# A helical minibinder against a plant TSR2 homolog

## The starting design

The target was the pre-rRNA-processing protein TSR2 homolog from flowering plants (Mesangiospermae), possibly a single domain of it. All structures and binding outcomes described here were computed, and none was measured.

Target sequence: MLLLEEGVSIVFSQWTALQMAIAEEGYSCSCDRKYQDLISSILSWFNQSKESLYIDDLENLLDDSLVHSFGVVTEDGSIEEVAEQLMIFHEDLLQGNHASIEKLRKAGSTTDVLSRSKQITLDNSN

Starting binder, 69 residues: SMSVAEVRAEFAILAQAVLRDPELSDAEIERRFRRILRKLRRAAGGDESIVEKIRRKFERVMAYRRAQQ

Modelled complex:
Amino acid sequence: MLLLEEGVSIVFSQWTALQMAIAEEGYSCSCDRKYQDLISSILSWFNQSKESLYIDDLENLLDDSLVHSFGVVTEDGSIEEVAEQLMIFHEDLLQGNHASIEKLRKAGSTTDVLSRSKQITLDNSN
Amino acid sequence: SMSVAEVRAEFAILAQAVLRDPELSDAEIERRFRRILRKLRRAAGGDESIVEKIRRKFERVMAYRRAQQ
Repeated sequence: MLLLEEGVSIVFSQWTALQMAIAEEGYSCSCDRKYQDLISSILSWFNQSKESLYIDDLENLLDDSLVHSFGVVTEDGSIEEVAEQLMIFHEDLLQGNHASIEKLRKAGSTTDVLSRSKQITLDNSN
Repeated sequence: SMSVAEVRAEFAILAQAVLRDPELSDAEIERRFRRILRKLRRAAGGDESIVEKIRRKFERVMAYRRAQQ
């Protein structure tokens, strides 16, 4: 559960449409509540007792939240991309494979790596 | 000749206006959506799945607008 929440948080932090919606609201307490409620809804959706989890249902949950909670409509393909990332990540966690969370952590720190690379002397690069 | 991605972007603009512009009339919304569907059918080259997906999303956005009125 903690790894799933971390992964969802990383994916959402990189989701431009969601982040722009939050910025438009000015990071209000109401906006923070909506953001945390969305994360909780995703976690609950993955933990539901159903025979199968279908990606189309996850896409609809994400899309409905953008519309109803944030007043945003997007058709840039990012809903589908985010849903796929989450489904793959969840399946990997169910199988005890932590490569997906490690990959997400690495992607989430790319800006930090670039900043550190600019500060590092490359005396042994090659 | 617009791509599917360009028509989807045009739809998003209309749908956003439906959610945020109370002065936009239902008749104007329907006219703009019909234009978008014509463009989408041409761009999609017979791919009915994307056309149906957009039609269903339009219905949901319109339902939300009516509930807010």

The binder met the target with helices 1 and 3. Helix 1 followed the target loop from Gly71 to Glu75. Binder Arg8, Phe11 and Ala12 surrounded target Glu75, and Arg8 formed salt bridges with it and with target Glu80. Further along, binder Ala15 and Leu19 lay against target Val73, Gln16 hydrogen-bonded to the loop backbone, and Arg20 paired with target Glu24.

On helix 3, binder Lys53, Lys57 and Arg60 met target Glu59, Asp63 and Asp64. Lys57 also reached the loop, while binder Tyr64 rested on target His68. Each candidate carried one or more swaps in the binder and was compared with the running best, from which it was made.

## Helix 1 and the outlying helix 2

The swap F11K made the binder much less likely to bind, by the model. Binder Phe11 had lain against target Glu75, and with lysine no reliable binding arrangement emerged. A positive charge might seem suited to a glutamate, but the ring probably supplied nonpolar packing that a flexible, charged chain could not.

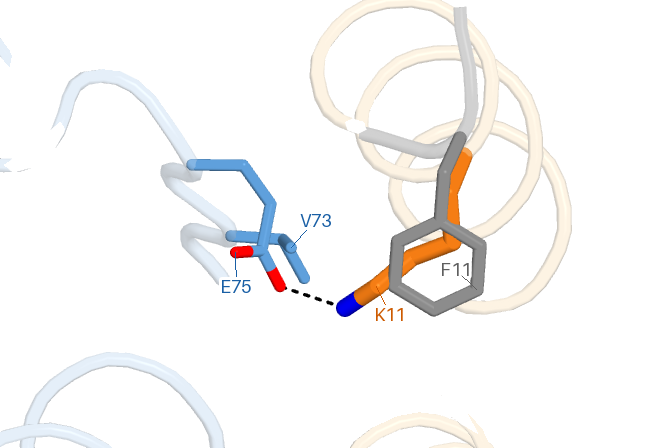
F11K beside target Val73 and Glu75, with the old side chain in gray, the new one in orange and target residues in blue. In every panel, a dashed line is a polar contact in that particular model; the text follows the consensus of the predictions, so the two can differ.

With R35E, the model rated binding more likely, and this candidate became the running best. Position 35 lay on binder helix 2, where neither arginine nor glutamate kept up a contact with the target. The contacts therefore did not explain the gain.

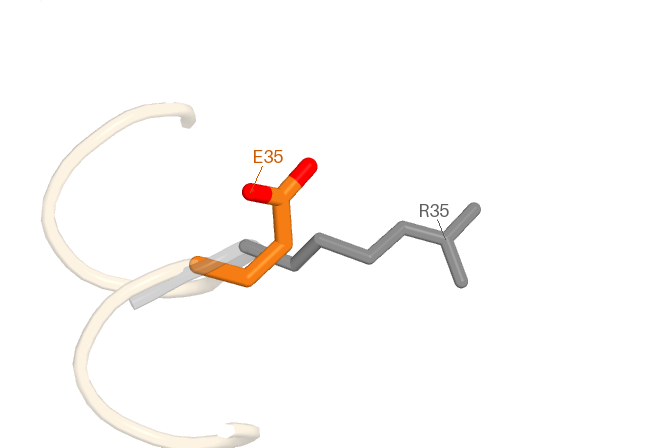
R35E, with no target residue near enough to be drawn.

L19G left the candidate far less likely to bind in the prediction. Binder Leu19 had covered target Val67, Gly71 and Val73, and without it the model could not place the binder with confidence. Glycine presumably left this nonpolar patch uncovered and may also have loosened the helix.

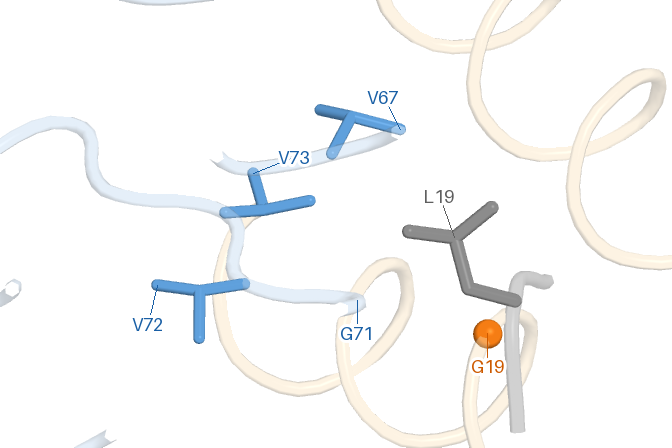
L19G with target Val67, Gly71, Val72 and Val73.

## Around target Glu75

A candidate combining A15G, I54R and A63E was more likely to bind, by the model, and all three swaps were carried forward. Binder Ile54 had only grazed target Glu75, whereas Arg54 formed salt bridges with Glu75 and Glu80. Binder Gly15 kept just a trace of alanine's contact with target Val73, and binder Glu63 brushed target His68, where alanine had made no lasting contact. Binder Ala12 also gained target Thr74, while Leu19 lost target Val67. The new charge pairing was a plausible source of the gain, but no swap was tested alone.

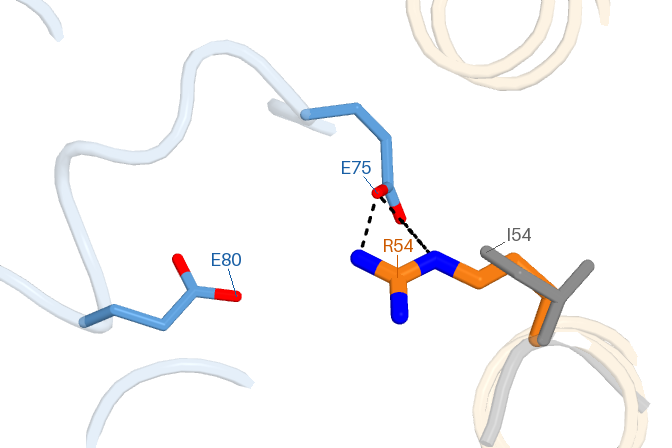
I54R with target Glu75 and Glu80.

Together, L19Y, K57Q and Y64F made predicted binding much less likely, and no dependable pose was found. Tyrosine added bulk where binder Leu19 had met target Gly71 and Val73. Glutamine removed the charge with which binder Lys57 had bridged target Asp63 and Glu75, and phenylalanine dropped the hydroxyl of binder Tyr64, beside target Val67 and His68. The loss could not be assigned to any one swap.

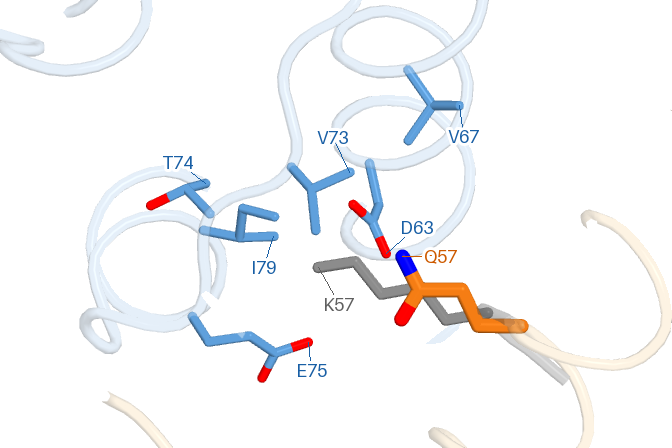
K57Q, overlaid on the earlier design's pose, with target Asp63, Val67, Val73, Thr74, Glu75 and Ile79.

The model judged R8A far less likely to bind. Binder Ala8 still touched target Glu75, but arginine's salt bridges to Glu75 and Glu80 were gone. This suggested that the position needed charge and reach as well as simple contact.

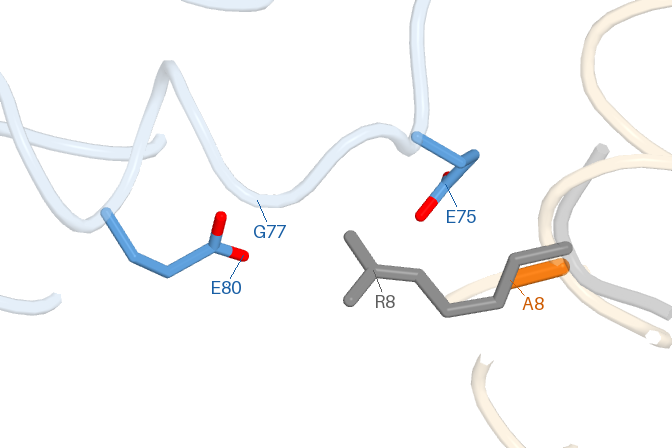
R8A with target Glu75, Gly77 and Glu80.

K57S sharply lowered the modelled likelihood of binding. Binder Lys57 had paired with target Asp63 and Glu75 while hydrogen-bonding to the backbone of Thr74, thereby linking a target helix to the loop. Serine was probably too short for that role, besides being uncharged, and the binder's placement became uncertain.

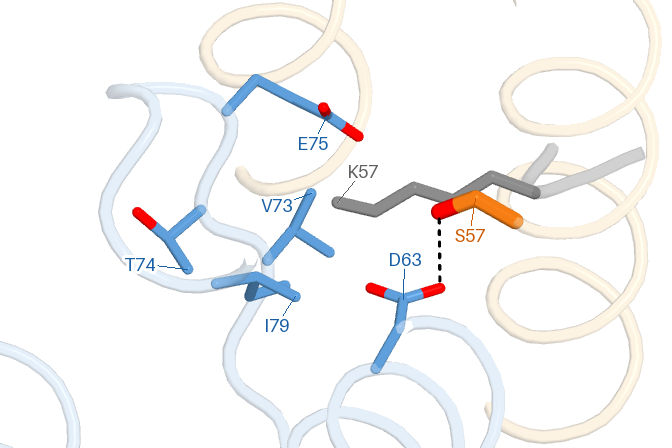
K57S with target Asp63, Val73, Thr74, Glu75 and Ile79.

## Helix 1 along the target loop

After A12P, the binder was much less likely to bind, by the model, and had no well-defined pose. Binder Ala12 had fitted against target Val73, Thr74 and Glu75. Proline lacks the backbone hydrogen that a helix needs for its hydrogen bonding, so it may have distorted helix 1 at this close approach.

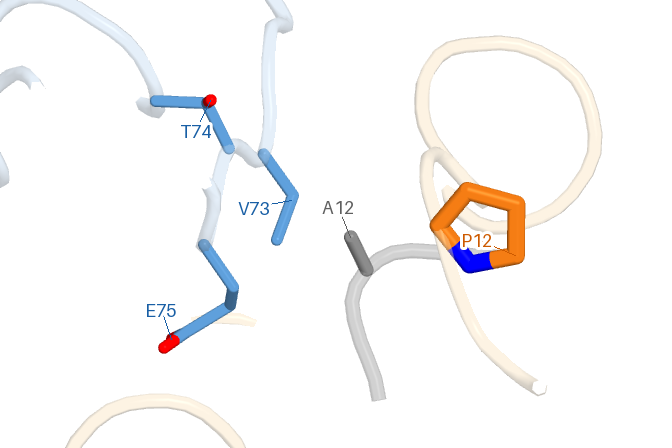
A12P, overlaid on the earlier design's pose, with target Val73, Thr74 and Glu75.

Binding was predicted to be less likely with Q16R. Like glutamine, binder Arg16 hydrogen-bonded to the backbone of target Val73, so the contacts offered no clear reason for the decline.

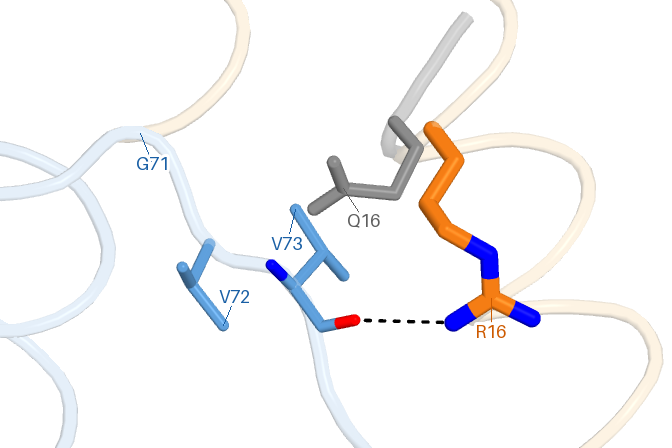
Q16R with target Gly71, Val72 and Val73.

Q16V came out far less likely to bind in the model. Valine's side chain cannot form hydrogen bonds, and it made only a glancing contact with target Val73. Binder Ala12 also lost touch with target Thr74. The glutamine's bond to the backbone may thus have helped hold helix 1 against the loop.

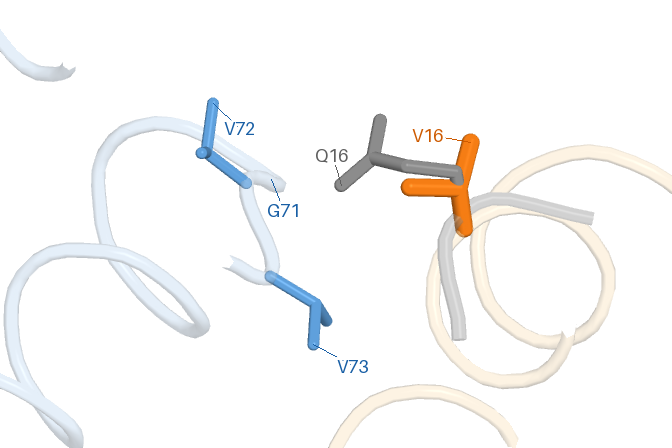
Q16V with target Gly71, Val72 and Val73.

## The acidic cluster and the loop backbone

For R8S, the predicted chance of binding fell steeply. Binder Ser8 scarcely reached target Glu75 and made none of arginine's salt bridges. Binder Lys53 picked up a salt bridge to target Glu80, and Arg54 leaned on target Glu75, but these evidently did not compensate. As with alanine, a short neutral residue seemed a poor substitute.

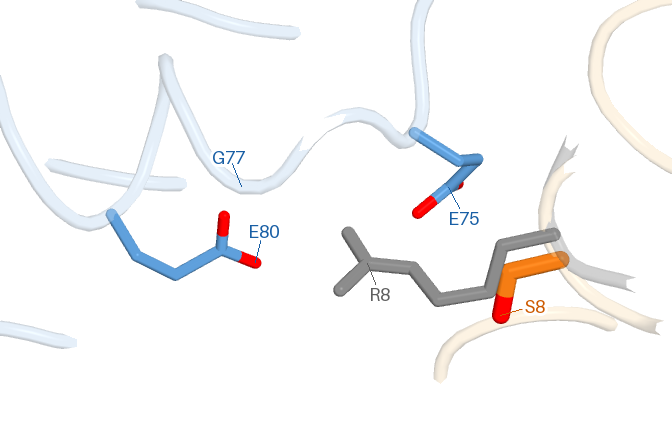
R8S with target Glu75, Gly77 and Glu80.

The combination of R8K, Q16M and K57H was much less likely to bind, by the model. The binder adopted a different pose, in which Lys8 and Met16 had no persistent partners. Binder His57 touched and hydrogen-bonded to target Glu24, replacing lysine's contacts with target Asp63, Thr74 and Glu75. Because the swaps came together, this did not show whether lysine alone could serve at position 8.

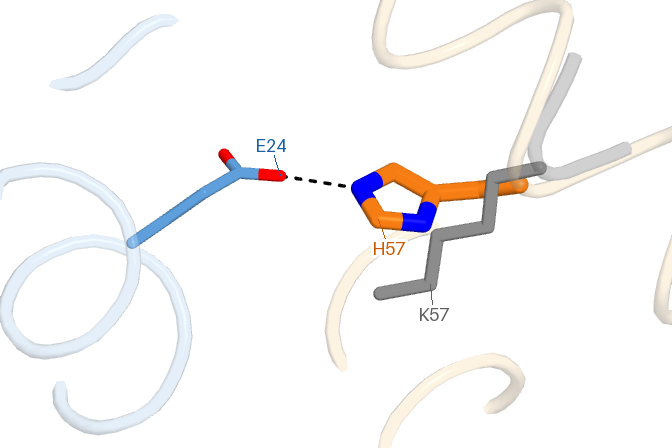
K57H with target Glu24, the old binder overlaid on the new pose.

According to the model, F11R made binding far less likely. The contact of binder Phe11 with target Glu75 gave way to an unsettled complex. Both lysine and arginine had now fared poorly here, consistent with a need for nonpolar bulk despite the nearby acid.

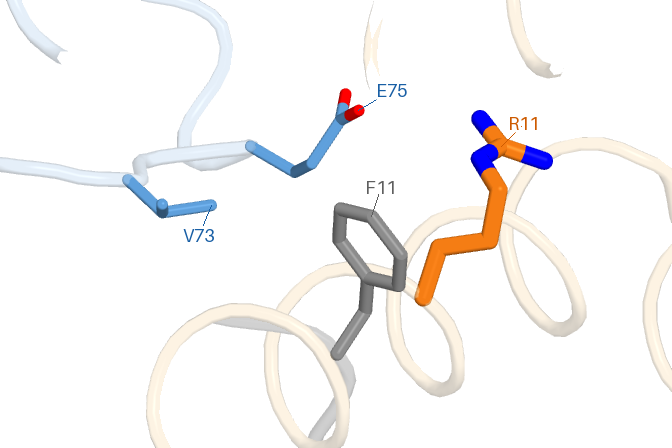
F11R with target Val73 and Glu75.

Q16H was about as likely to bind as the running best, by the model, and was not carried forward. Binder His16 kept the hydrogen bond to the backbone of target Val73 and lay against Val72 and Val73. Meanwhile, binder Ala12, Leu19 and Tyr64 lost contact with target Thr74, Val73 and Val67, respectively. The gains and losses may have offset each other.

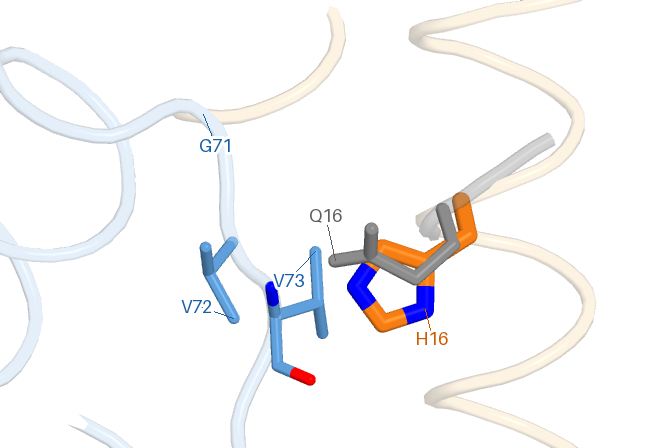
Q16H with target Gly71, Val72 and Val73.

Introducing A12R, Q16K and R20E gave a candidate that the model found much less likely to bind and could not dock convincingly. Arginine brought bulk to the close fit of binder Ala12 against the loop, and lysine replaced the glutamine bonded to target Val73. Binder Glu20 put a negative charge where arginine had paired with target Glu24. Any of these could have contributed.

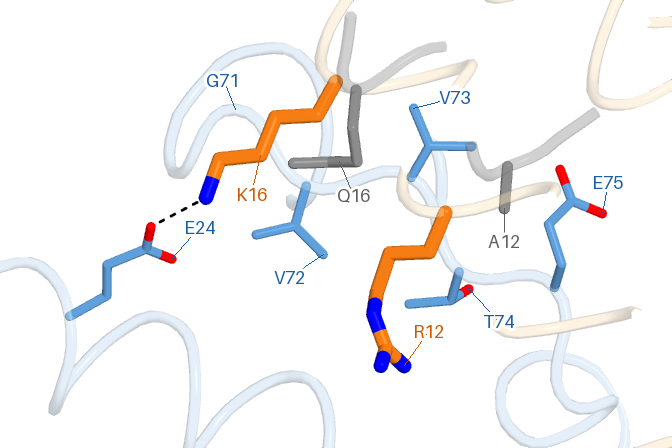
A12R and Q16K with target Glu24, Gly71, Val72, Val73, Thr74 and Glu75.

## Helix 3 and the neighbouring face of helix 1

Y64A made the binder more likely to bind, by the model, and became part of the running best. Binder Tyr64 had touched target Val67 and His68, and alanine retained only His68. However, binder Arg60 now settled against target Asp63 and Val67. Removing the ring may have let helix 3 sit more snugly.

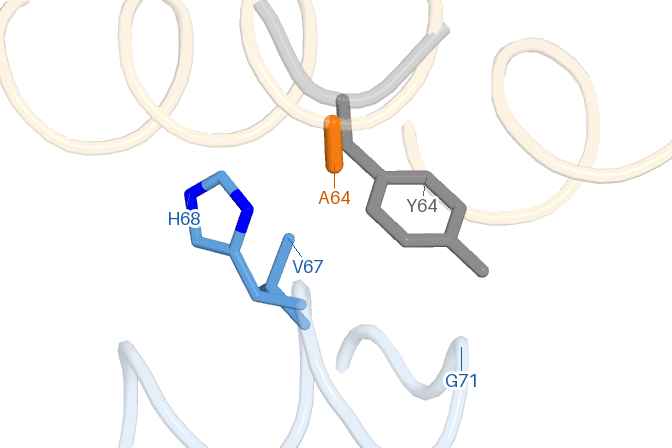
Y64A with target Val67, His68 and Gly71.

With A12F, Q16I and R54Y, modelled binding became far less likely, and no trustworthy pose remained. Phenylalanine could have crowded the loop at binder position 12. Isoleucine could not reproduce the hydrogen bonds from binder Gln16 to target Gly71 and Val73, and tyrosine lacked the charge that paired binder Arg54 with target Glu75 and Glu80. Their separate effects were unresolved.

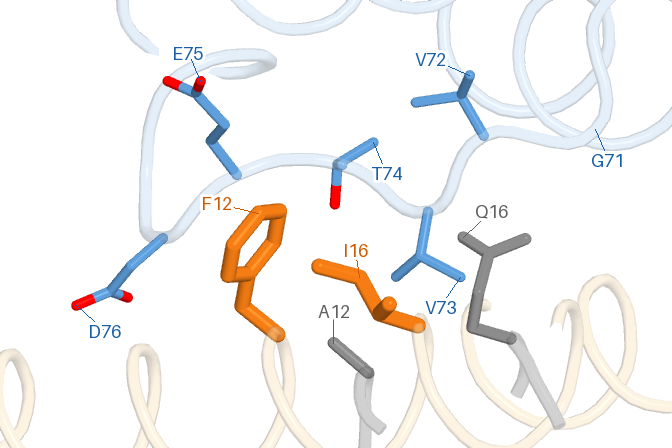
A12F and Q16I with target Gly71, Val72, Val73, Thr74, Glu75 and Asp76.

The candidate carrying F11S, L19K and R54L was much less likely to bind in the prediction, with no clear position on the target. It removed the binder's ring beside target Glu75, put a charge next to target Gly71 and Val73, and replaced the arginine serving target Glu75 and Glu80 with a nonpolar residue. Each was a possible mismatch, though none was isolated.

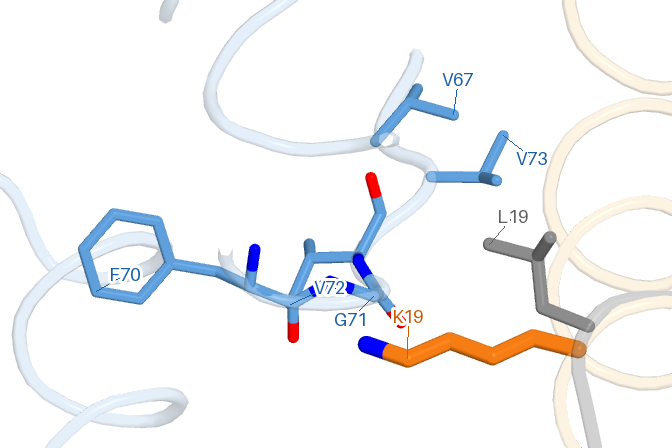
L19K, overlaid on the earlier design's pose, with target Val67, Phe70, Gly71, Val72 and Val73.

## What the target wants from a binder

The best design overall carried A15G, R35E, I54R, A63E and Y64A. By the model, it was far more likely to bind than the starting design, and its interface was confidently predicted.

Best binder sequence: SMSVAEVRAEFAILGQAVLRDPELSDAEIERRFREILRKLRRAAGGDESIVEKRRRKFERVMEARRAQQ

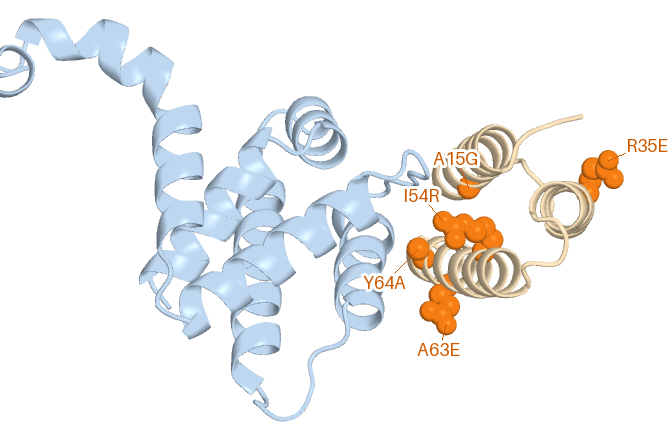
The final complex, with the target in pale blue, the binder in pale orange and side chains that differ from the start as orange spheres.

The predictions favored long, positive side chains facing the target's acids, above all binder Arg8 at target Glu75 and Glu80, and binder Lys57 between target Asp63 and Glu75. Binder Arg54 joined the same cluster, although its individual benefit was not established. Binder Arg20, Lys53 and Arg60 added pairings with target Glu24, Asp56, Glu59, Asp63 and Asp64, but were never swapped alone.

Along the loop, the predictions favored nonpolar bulk at binder Phe11 and Leu19, the close-fitting Ala12, and a neutral hydrogen-bond donor at position 16, either glutamine or histidine. Beside target His68, alanine was preferred to tyrosine at binder position 64.

The changes to avoid, by the model, were short neutral residues at binder positions 8 and 57, positive charge at 11, proline at 12, valine or arginine at 16, and glycine at 19. Although the site was acidic, positive charge appeared to suit it only at particular positions.